Side-chain changes in a minibinder designed against a bacterial STAS/SEC14 domain-containing protein

A glutamate stands out among the otherwise hydrophobic strand residues at the binding site of the target, a bacterial STAS/SEC14 domain-containing protein. A 65-residue minibinder with two helices was modelled against this site. All structures were computed, and each reported effect rests on a prediction model's assessment of the interface, not on a measurement.

Target sequence: MEWEIKIIEGNRYLEVTTAGVADKDRSLQMAKAIKDTMRQNRITRALIDHRGLSGVSGEIVDIYNRPKLLRFIGLILRIRIAEVVKAEHTDHFKFFETVCFNQGIQLSVFRKKDDAITWLLG

Starting binder: NNMSPEARKEIESFSEELQSMIEKIVKMAEKVEDDDEEAKADIMYNIIEVLILMVMLQIVILQNQ

Co-folded model of the target and the binder:
């Protein structure tokens, strides 16, 4: 997996484009690079475009979310992450999107980059 | 289960590391003082990192389906 990070100065968000095959080690490296770039530039909004990723078949692993961070709600409400995925993959992320929404976390999944930008800036 | 043993181990390892990161954030958040704005910001950016990784884990699982 490879990625490119751009800072979009006019609207102050991070744009990330991914390509290849995702794996654990490269995902950890990318997430750290995005987080460090956002921290250094005081950016809280990101668009991450995964349409360049390919894949293979596998099994669903249970993901457990325990955000007991309500005292930080003022900071958490500043986070906006738009994820762009291939149209055939959007339904796989609907549960995760719902969990984020129920916790006040602004993370949404889109099939079109323009829709993601509109939501991210709206 | 049609997933290769290697893919299953990677997904399990990724999930375990993600759970460990979440637990660490929760413990750090319990110790952060309300007037420490830099420590509060660190919590927020660590949450962003975890959110990005949760999506990546779903992508890795999907790639192995």
């Amino acid at each position: 997996m490879e990625w490119e990070i751009k800072i979009i100065e006019g609207n102050r968000y991070l744009e990330v484009t991914t390509a290849g095959v995702a794996d654990k080690d490269r995902s950890l490296q990318m997430a750290k690079a995005i987080k460090d770039t956002m921290r250094q530039n005081r950016i809280t909004r990101a668009l991450i475009d995964h349409r360049g990723l390919s894949g293979v078949s596998g099994e669903i692993v249970d993901i457990y979310n325990r955000p007991k961070l309500l005292r930080f709600i003022g900071l958490i409400l500043r986070i906006r992450i738009a994820e762009v995925v291939k149209a055939e993959h959007t339904d796989h992320f609907k549960f995760f999107e719902t969990v984020c929404f129920n916790q006040g976390i602004q993370l949404s999944v889109f099939r079109k980059k323009d829709d993601a930008i509109t939501w991210l800036l709206g | 289960n049609n997933m290769s043993p290697e893919a299953r181990k990677e997904i399990e390892s990724f999930s375990e590391e993600l759970q460990s990161m979440i637990e660490k954030i929760v413990k750090m958040a319990e110790k952060v003082e309300d007037d420490d704005e830099e420590a509060k910001a660190d919590i927020m950016y660590n949450i962003i990192e975890v959110l990005i990784l949760m999506v990546m884990l779903q992508i890795v699982i999907l790639q192995n389906q």

Each trial was made on the best design so far, called the baseline, and compared with it.

The first trial combined V26E in binder helix 1 with M44L and I59F in helix 2. V26 had grazed target L69, M44 had packed against target T44, L75 and I79, and I59 against target H50, L53 and F93. Following these changes, predicted binding was enhanced, and the variant became the baseline. E26 formed a salt bridge with target R66 and touched K68, L44 kept target L75 and I79, and F59 added target V85 and H89. The larger ring may have filled its pocket better, but this trial could not apportion credit.

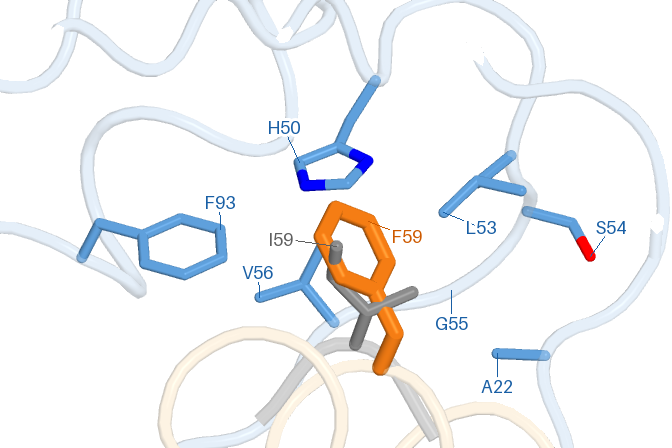
I59F among target H50, L53, V56 and F93, with the old side chain in gray, the new one in orange and target residues in blue. Each close-up shows one of several predicted models, with close polar atoms joined by dashes; a bond that most other predictions lack is treated as absent in the text.

Next came I25M, E26Y and Y45F. Binder I25 had rested on target L69, E26 had paired with target R66, and Y45 had lain along target K35, M38 and R39 while hydrogen bonding to the backbone of target I43. For this variant, binding was expected to be weaker than the baseline's. M25 made only glancing contacts, Y26 traded the salt bridge for backbone hydrogen bonds to target Y64 and N65, and F45, lacking a hydroxyl, lost its hydrogen bond. Any of these could have contributed.

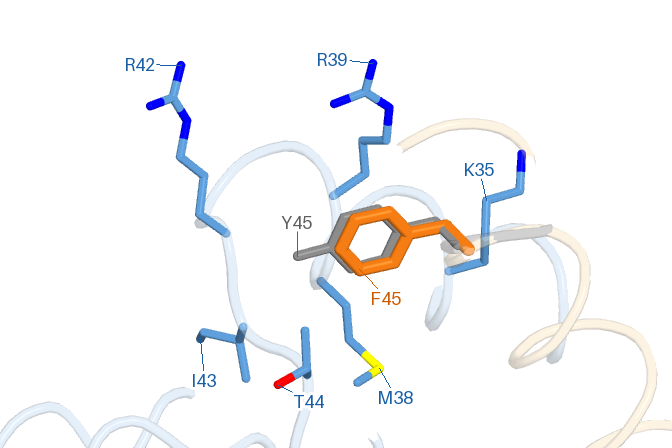
Y45F beside target K35, M38, R39 and I43.

S15A changed a helix 1 serine that had no consistent contact with the target. Carrying S15A, the binder formed a stronger predicted interaction than the baseline, and the change was kept. A15 only brushed target I63, while binder I43 gained contact with target L75. Alanine favors helices more than serine does, so the benefit may have come from a steadier helix.

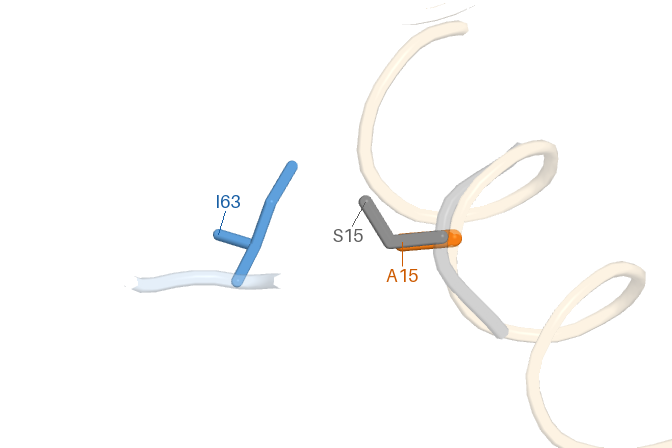
S15A near target I63.

M54V replaced a helix 2 methionine that lay against target F96. The variant behaved in the model as a severely compromised binder. V54 still touched F96, so the contacts alone did not explain the loss. A short, branched valine may have filled the space less completely and suited the helix less well.

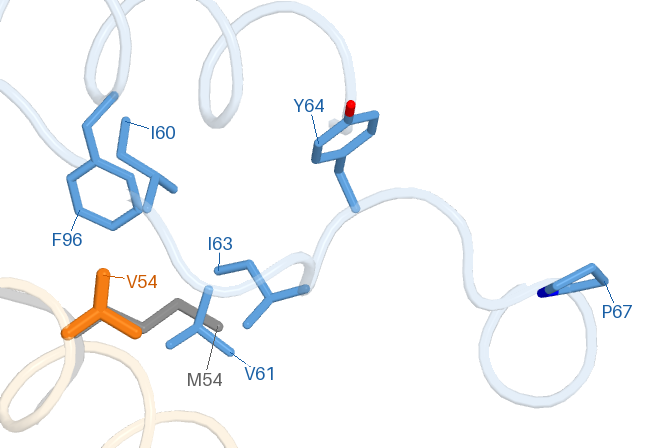
M54V with target I63, Y64, P67 and F96.

L53A shortened a binder leucine in helix 2 that sat against S27, L28 and A31 on a target helix. Following L53A, predicted binding was greatly reduced. A53 scarcely reached target L28 and A31 and no longer met S27. Removing most of the side chain probably left a gap between the helices, which contacts gained elsewhere did not offset.

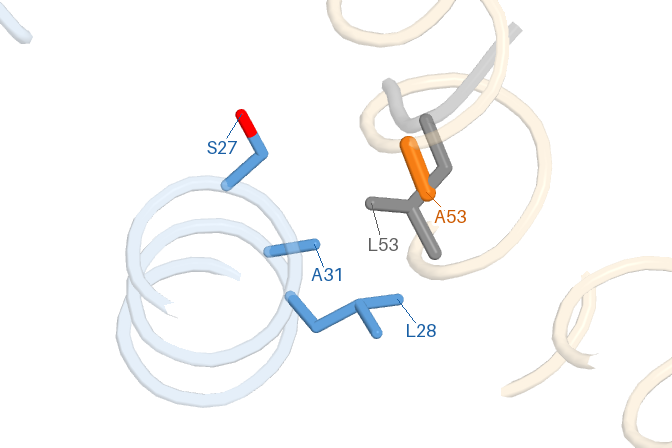
L53A opposite target S27, L28 and A31.

A15G removed the helix 1 methyl group that had lightly touched target I63. For the A15G variant, binding was expected to be weaker than the baseline's. G15 had no lasting target contact. Alanine had now outperformed both serine and glycine, consistent with a position where helix stability mattered more than direct contact.

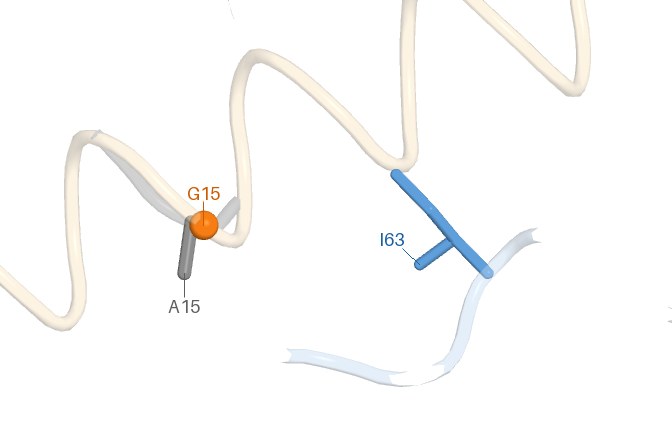
A15G near target I63.

F59I restored the starting residue where the binder's phenylalanine contacted target H50, L53, V56, V85 and F93. Carrying F59I, the binder formed a far weaker predicted interaction than the baseline. I59 retained only target H50 and L53, and binder V55 also lost target F93. This reversal isolated one change from the first trial and supported the idea that the pocket needed the reach of the aromatic ring.

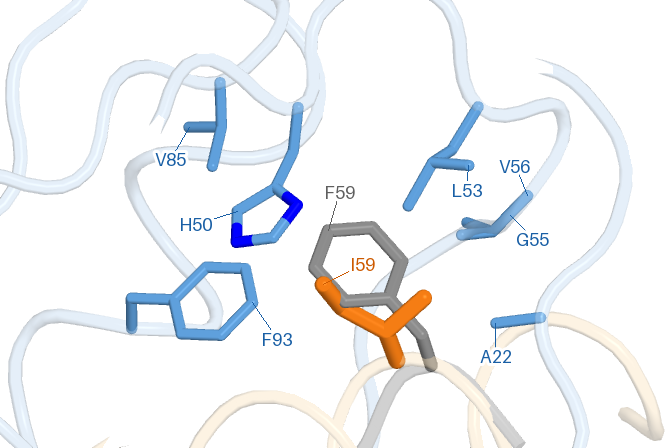
F59I among target H50, L53, V56, V85 and F93.

Q58I altered the neighboring binder glutamine, which had packed against target Y64 and F93. Variant Q58I was modelled as a much poorer binder. I58 kept target F93 and gained F96 but lost Y64. Added hydrophobicity was evidently not enough, and a flexible side chain with a polar tip may have fitted better among these rings.

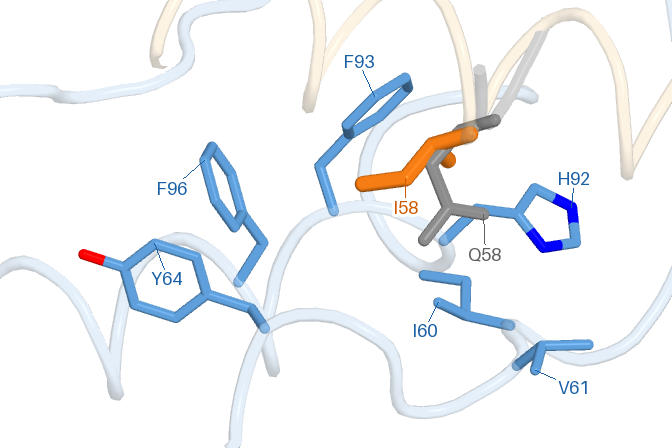
Q58I with target Y64, H92, F93 and F96.

Q63I came at the end of helix 2, where the glutamine touched target loop residues V21, A22, S54 and G55 and hydrogen bonded to the backbones of A22 and S54. Following Q63I, computed binding was reduced. I63 made no persistent contact with the target. Exposed loop backbone offers polar partners that an amide can use and isoleucine cannot, which probably accounted for the loss.

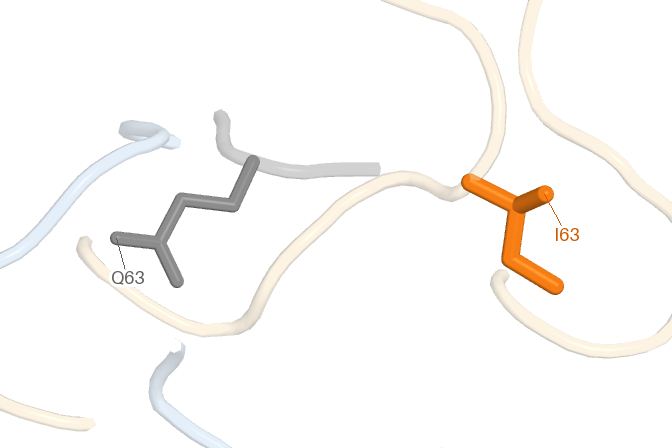
Q63I, with the earlier binder laid onto the new pose and no target residue near enough to be drawn.

I22V trimmed a helix 1 isoleucine that rested on target P67. For the I22V variant, binding was expected to be far weaker than the baseline's. V22 contacted target L69 instead. Losing the proline contact may have loosened the seating of helix 1, although this hardly explained so large an effect from a single carbon.

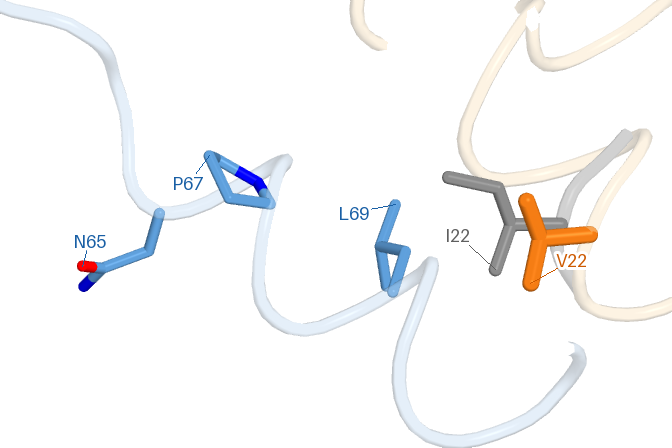
I22V beside target N65, P67 and L69.

Y45W, Q58Y and I61Y together enlarged side chains along helix 2. Y45 had contacted target K35, M38, R39 and I43, Q58 target Y64 and F93, and I61 target I63. Carrying these changes, the binder formed a much weaker predicted interaction than the baseline. W45 lost the hydrogen bond to target I43, Y58 and Y61 met the target loop around G58, and binder E38 and D42 lost their salt bridges to target R39. The added bulk may have shifted the helix, but no single change could be blamed.

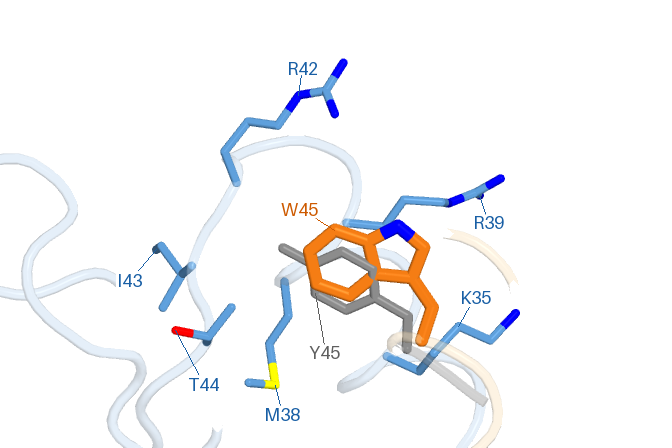
Y45W with target K35, M38, R39, R42, I43 and T44.

L57F replaced a helix 2 leucine that touched target I63. Variant L57F behaved in the model as a binder roughly equivalent to the baseline, and leucine was retained. F57 lay against target V61 instead, apparently exchanging one hydrophobic contact for another of similar value.

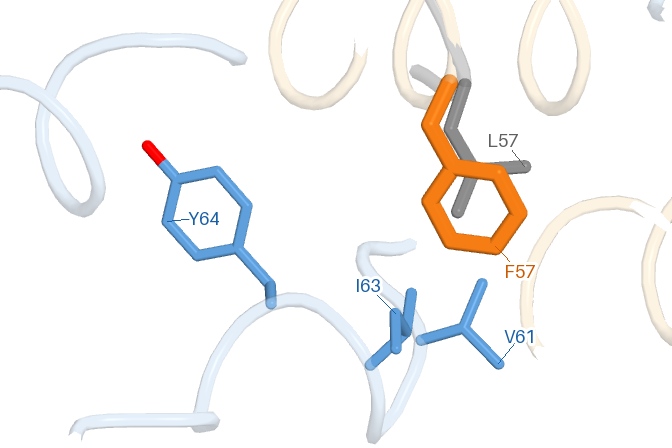
L57F near target V61, I63 and Y64.

Q65L changed the binder's last residue, which had only skimmed target S57 and I60. Following Q65L, predicted binding was reduced. L65 packed against target G58 and E59, while binder I43 lost target L75. A leucine may have been poorly suited to a chain end beside an acidic loop residue.

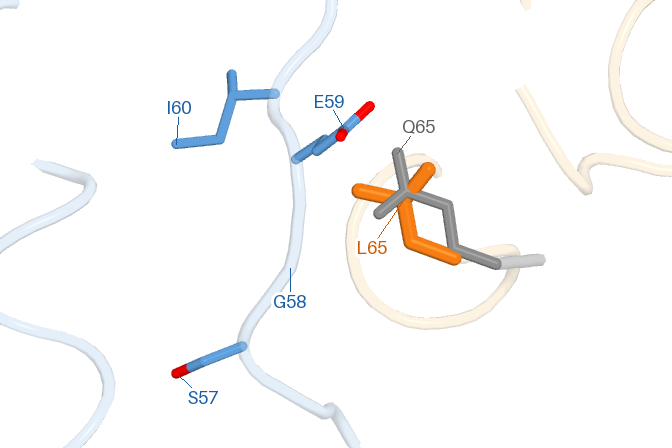
Q65L alongside target S57, G58, E59 and I60.

I52R introduced arginine in the middle of helix 2, where isoleucine had contacted target A31, I34 and I48. For the I52R variant, binding was expected to be far weaker than the baseline's. The binder could not be placed reliably, so its new contacts were unknown. The likely cause was the cost of burying a long, charged side chain among nonpolar residues.

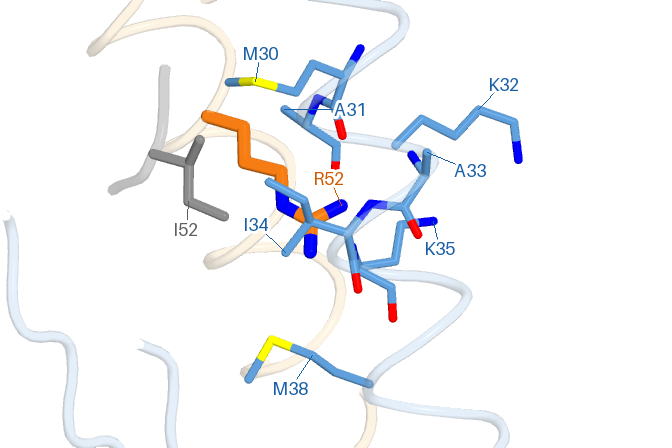
I52R, with the variant laid onto the earlier design's pose, near target A31, I34, K35 and M38.

Another trial joined E10Y and S13I in helix 1 with I47N in helix 2. E10 and S13 had both hydrogen bonded to target K24, and I47 had packed against target I79. Carrying these changes, the binder formed a far weaker predicted interaction than the baseline. Y10 grazed target K24, I13 touched it without a hydrogen bond, and N47 met target F72. Binder F14, L51 and V55 also lost packing. Both the missing hydrogen bonds and a polar residue on the hydrophobic face were plausible causes.

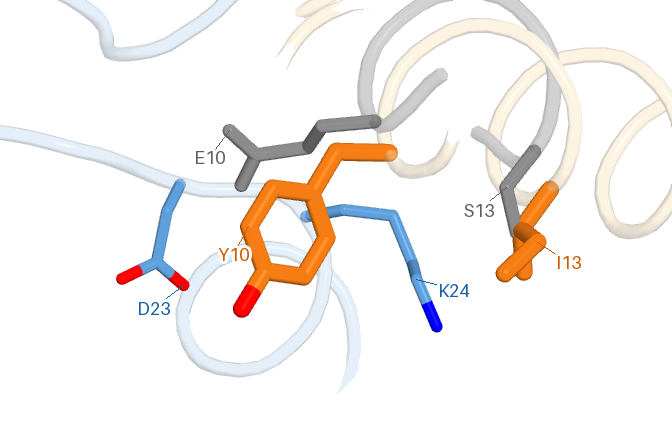
E10Y and S13I beside target D23 and K24.

I48F enlarged a binder isoleucine in helix 2 that lay against target M38 and I79. Variant I48F was modelled as a strongly compromised binder. F48 kept both partners and added target I81, so lost contacts were not the explanation. The rigid ring may have crowded a space that isoleucine already filled.

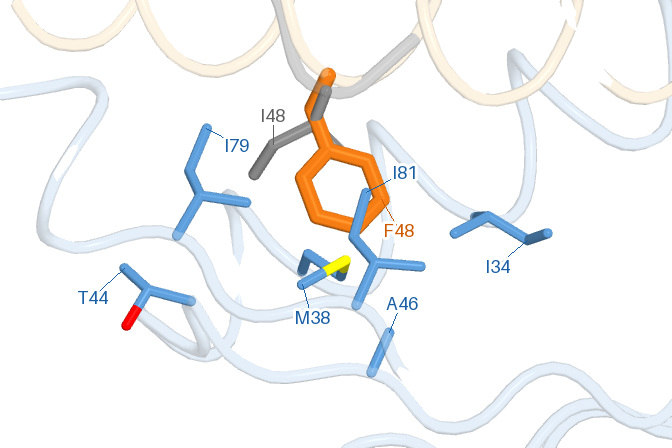
I48F among target I34, M38, I79 and I81.

E49M replaced a helix 2 glutamate that touched target A31 and formed a salt bridge with target K35. Following E49M, predicted binding was enhanced, and the variant became the baseline. M49 packed against target A31, K32 and K35. Lysines have long nonpolar stems, and covering these may have been worth more than a salt bridge in competition with water.

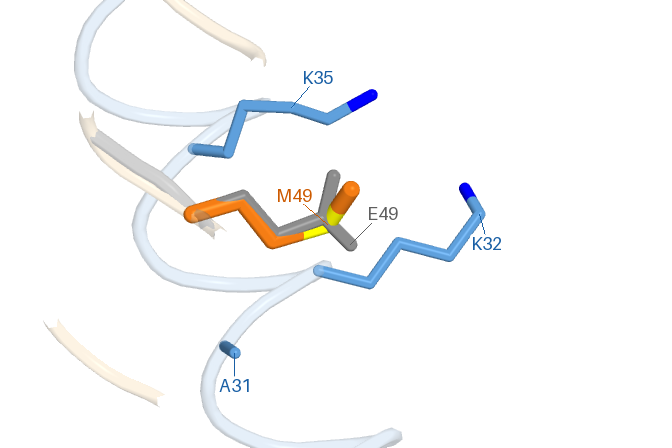
E49M against target A31, K32 and K35.

E10Y was then tried alone. The binder's glutamate had hydrogen bonded to the backbone of target K24 while lying close to the like charge of target D23. For the E10Y variant, binding was expected to be far weaker than the baseline's. Y10 kept the hydrogen bond but no longer packed against D23; farther away, binder I25 and I47 lost target F72, and binder I43 lost target L75. The local contacts explained little, and the distant losses suggested that the binder had settled differently.

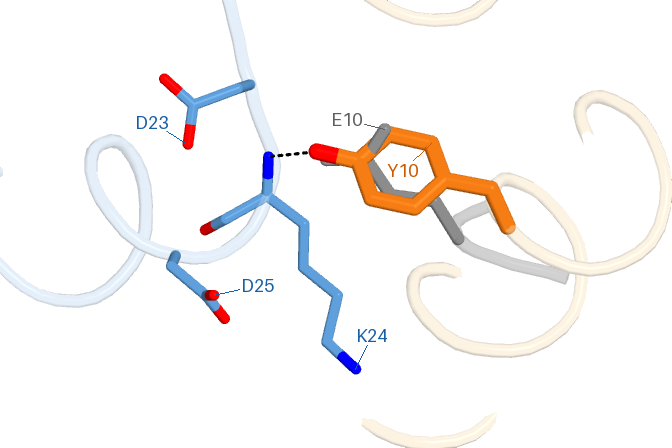
E10Y beside target D23, K24 and D25.

The best design carried S15A, V26E, M44L, E49M and I59F. It was predicted to bind far better than the starting design, and its interface was modelled with confidence.

Final binder: NNMSPEARKEIESFAEELQSMIEKIEKMAEKVEDDDEEAKADILYNIIMVLILMVMLQFVILQNQ

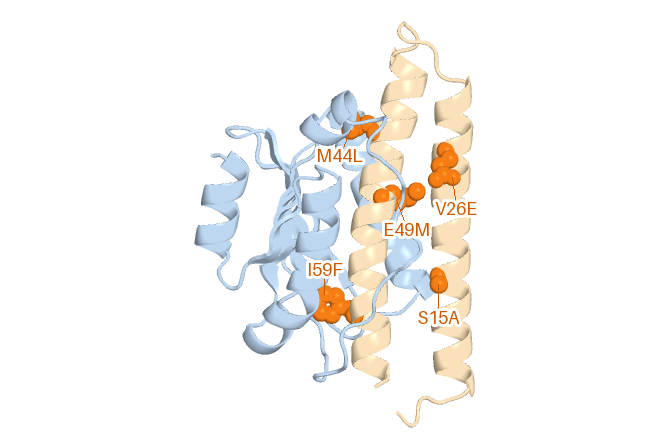
The final complex, with the target in pale blue, the binder in pale orange and side chains that differ from the start as orange spheres.

Overall, the predictions favored a closely fitted hydrophobic face on binder helix 2: phenylalanine at 59 near target H50 and F93, methionine at 54 against target F96, isoleucine at 48 and 52, leucine at 53, and methionine at 49 along target K32 and K35. Binder position 57 accepted either leucine or phenylalanine. Around this face, they favored glutamine at 58, 63 and 65, each able to hydrogen bond to target backbone, and in helix 1 glutamate at 10, alanine at 15 and isoleucine at 22. Binder Y45 and the salt bridges from E38 and D42 to target R39 persisted in the best design, but their contributions, like those of binder E26 and L44, were never isolated. The predictions disfavored shortening binder positions 22, 53, 54 or 59, placing arginine at 52, adding an aromatic ring at 10 or 48, and replacing the glutamines at 58, 63 or 65 with aliphatic residues.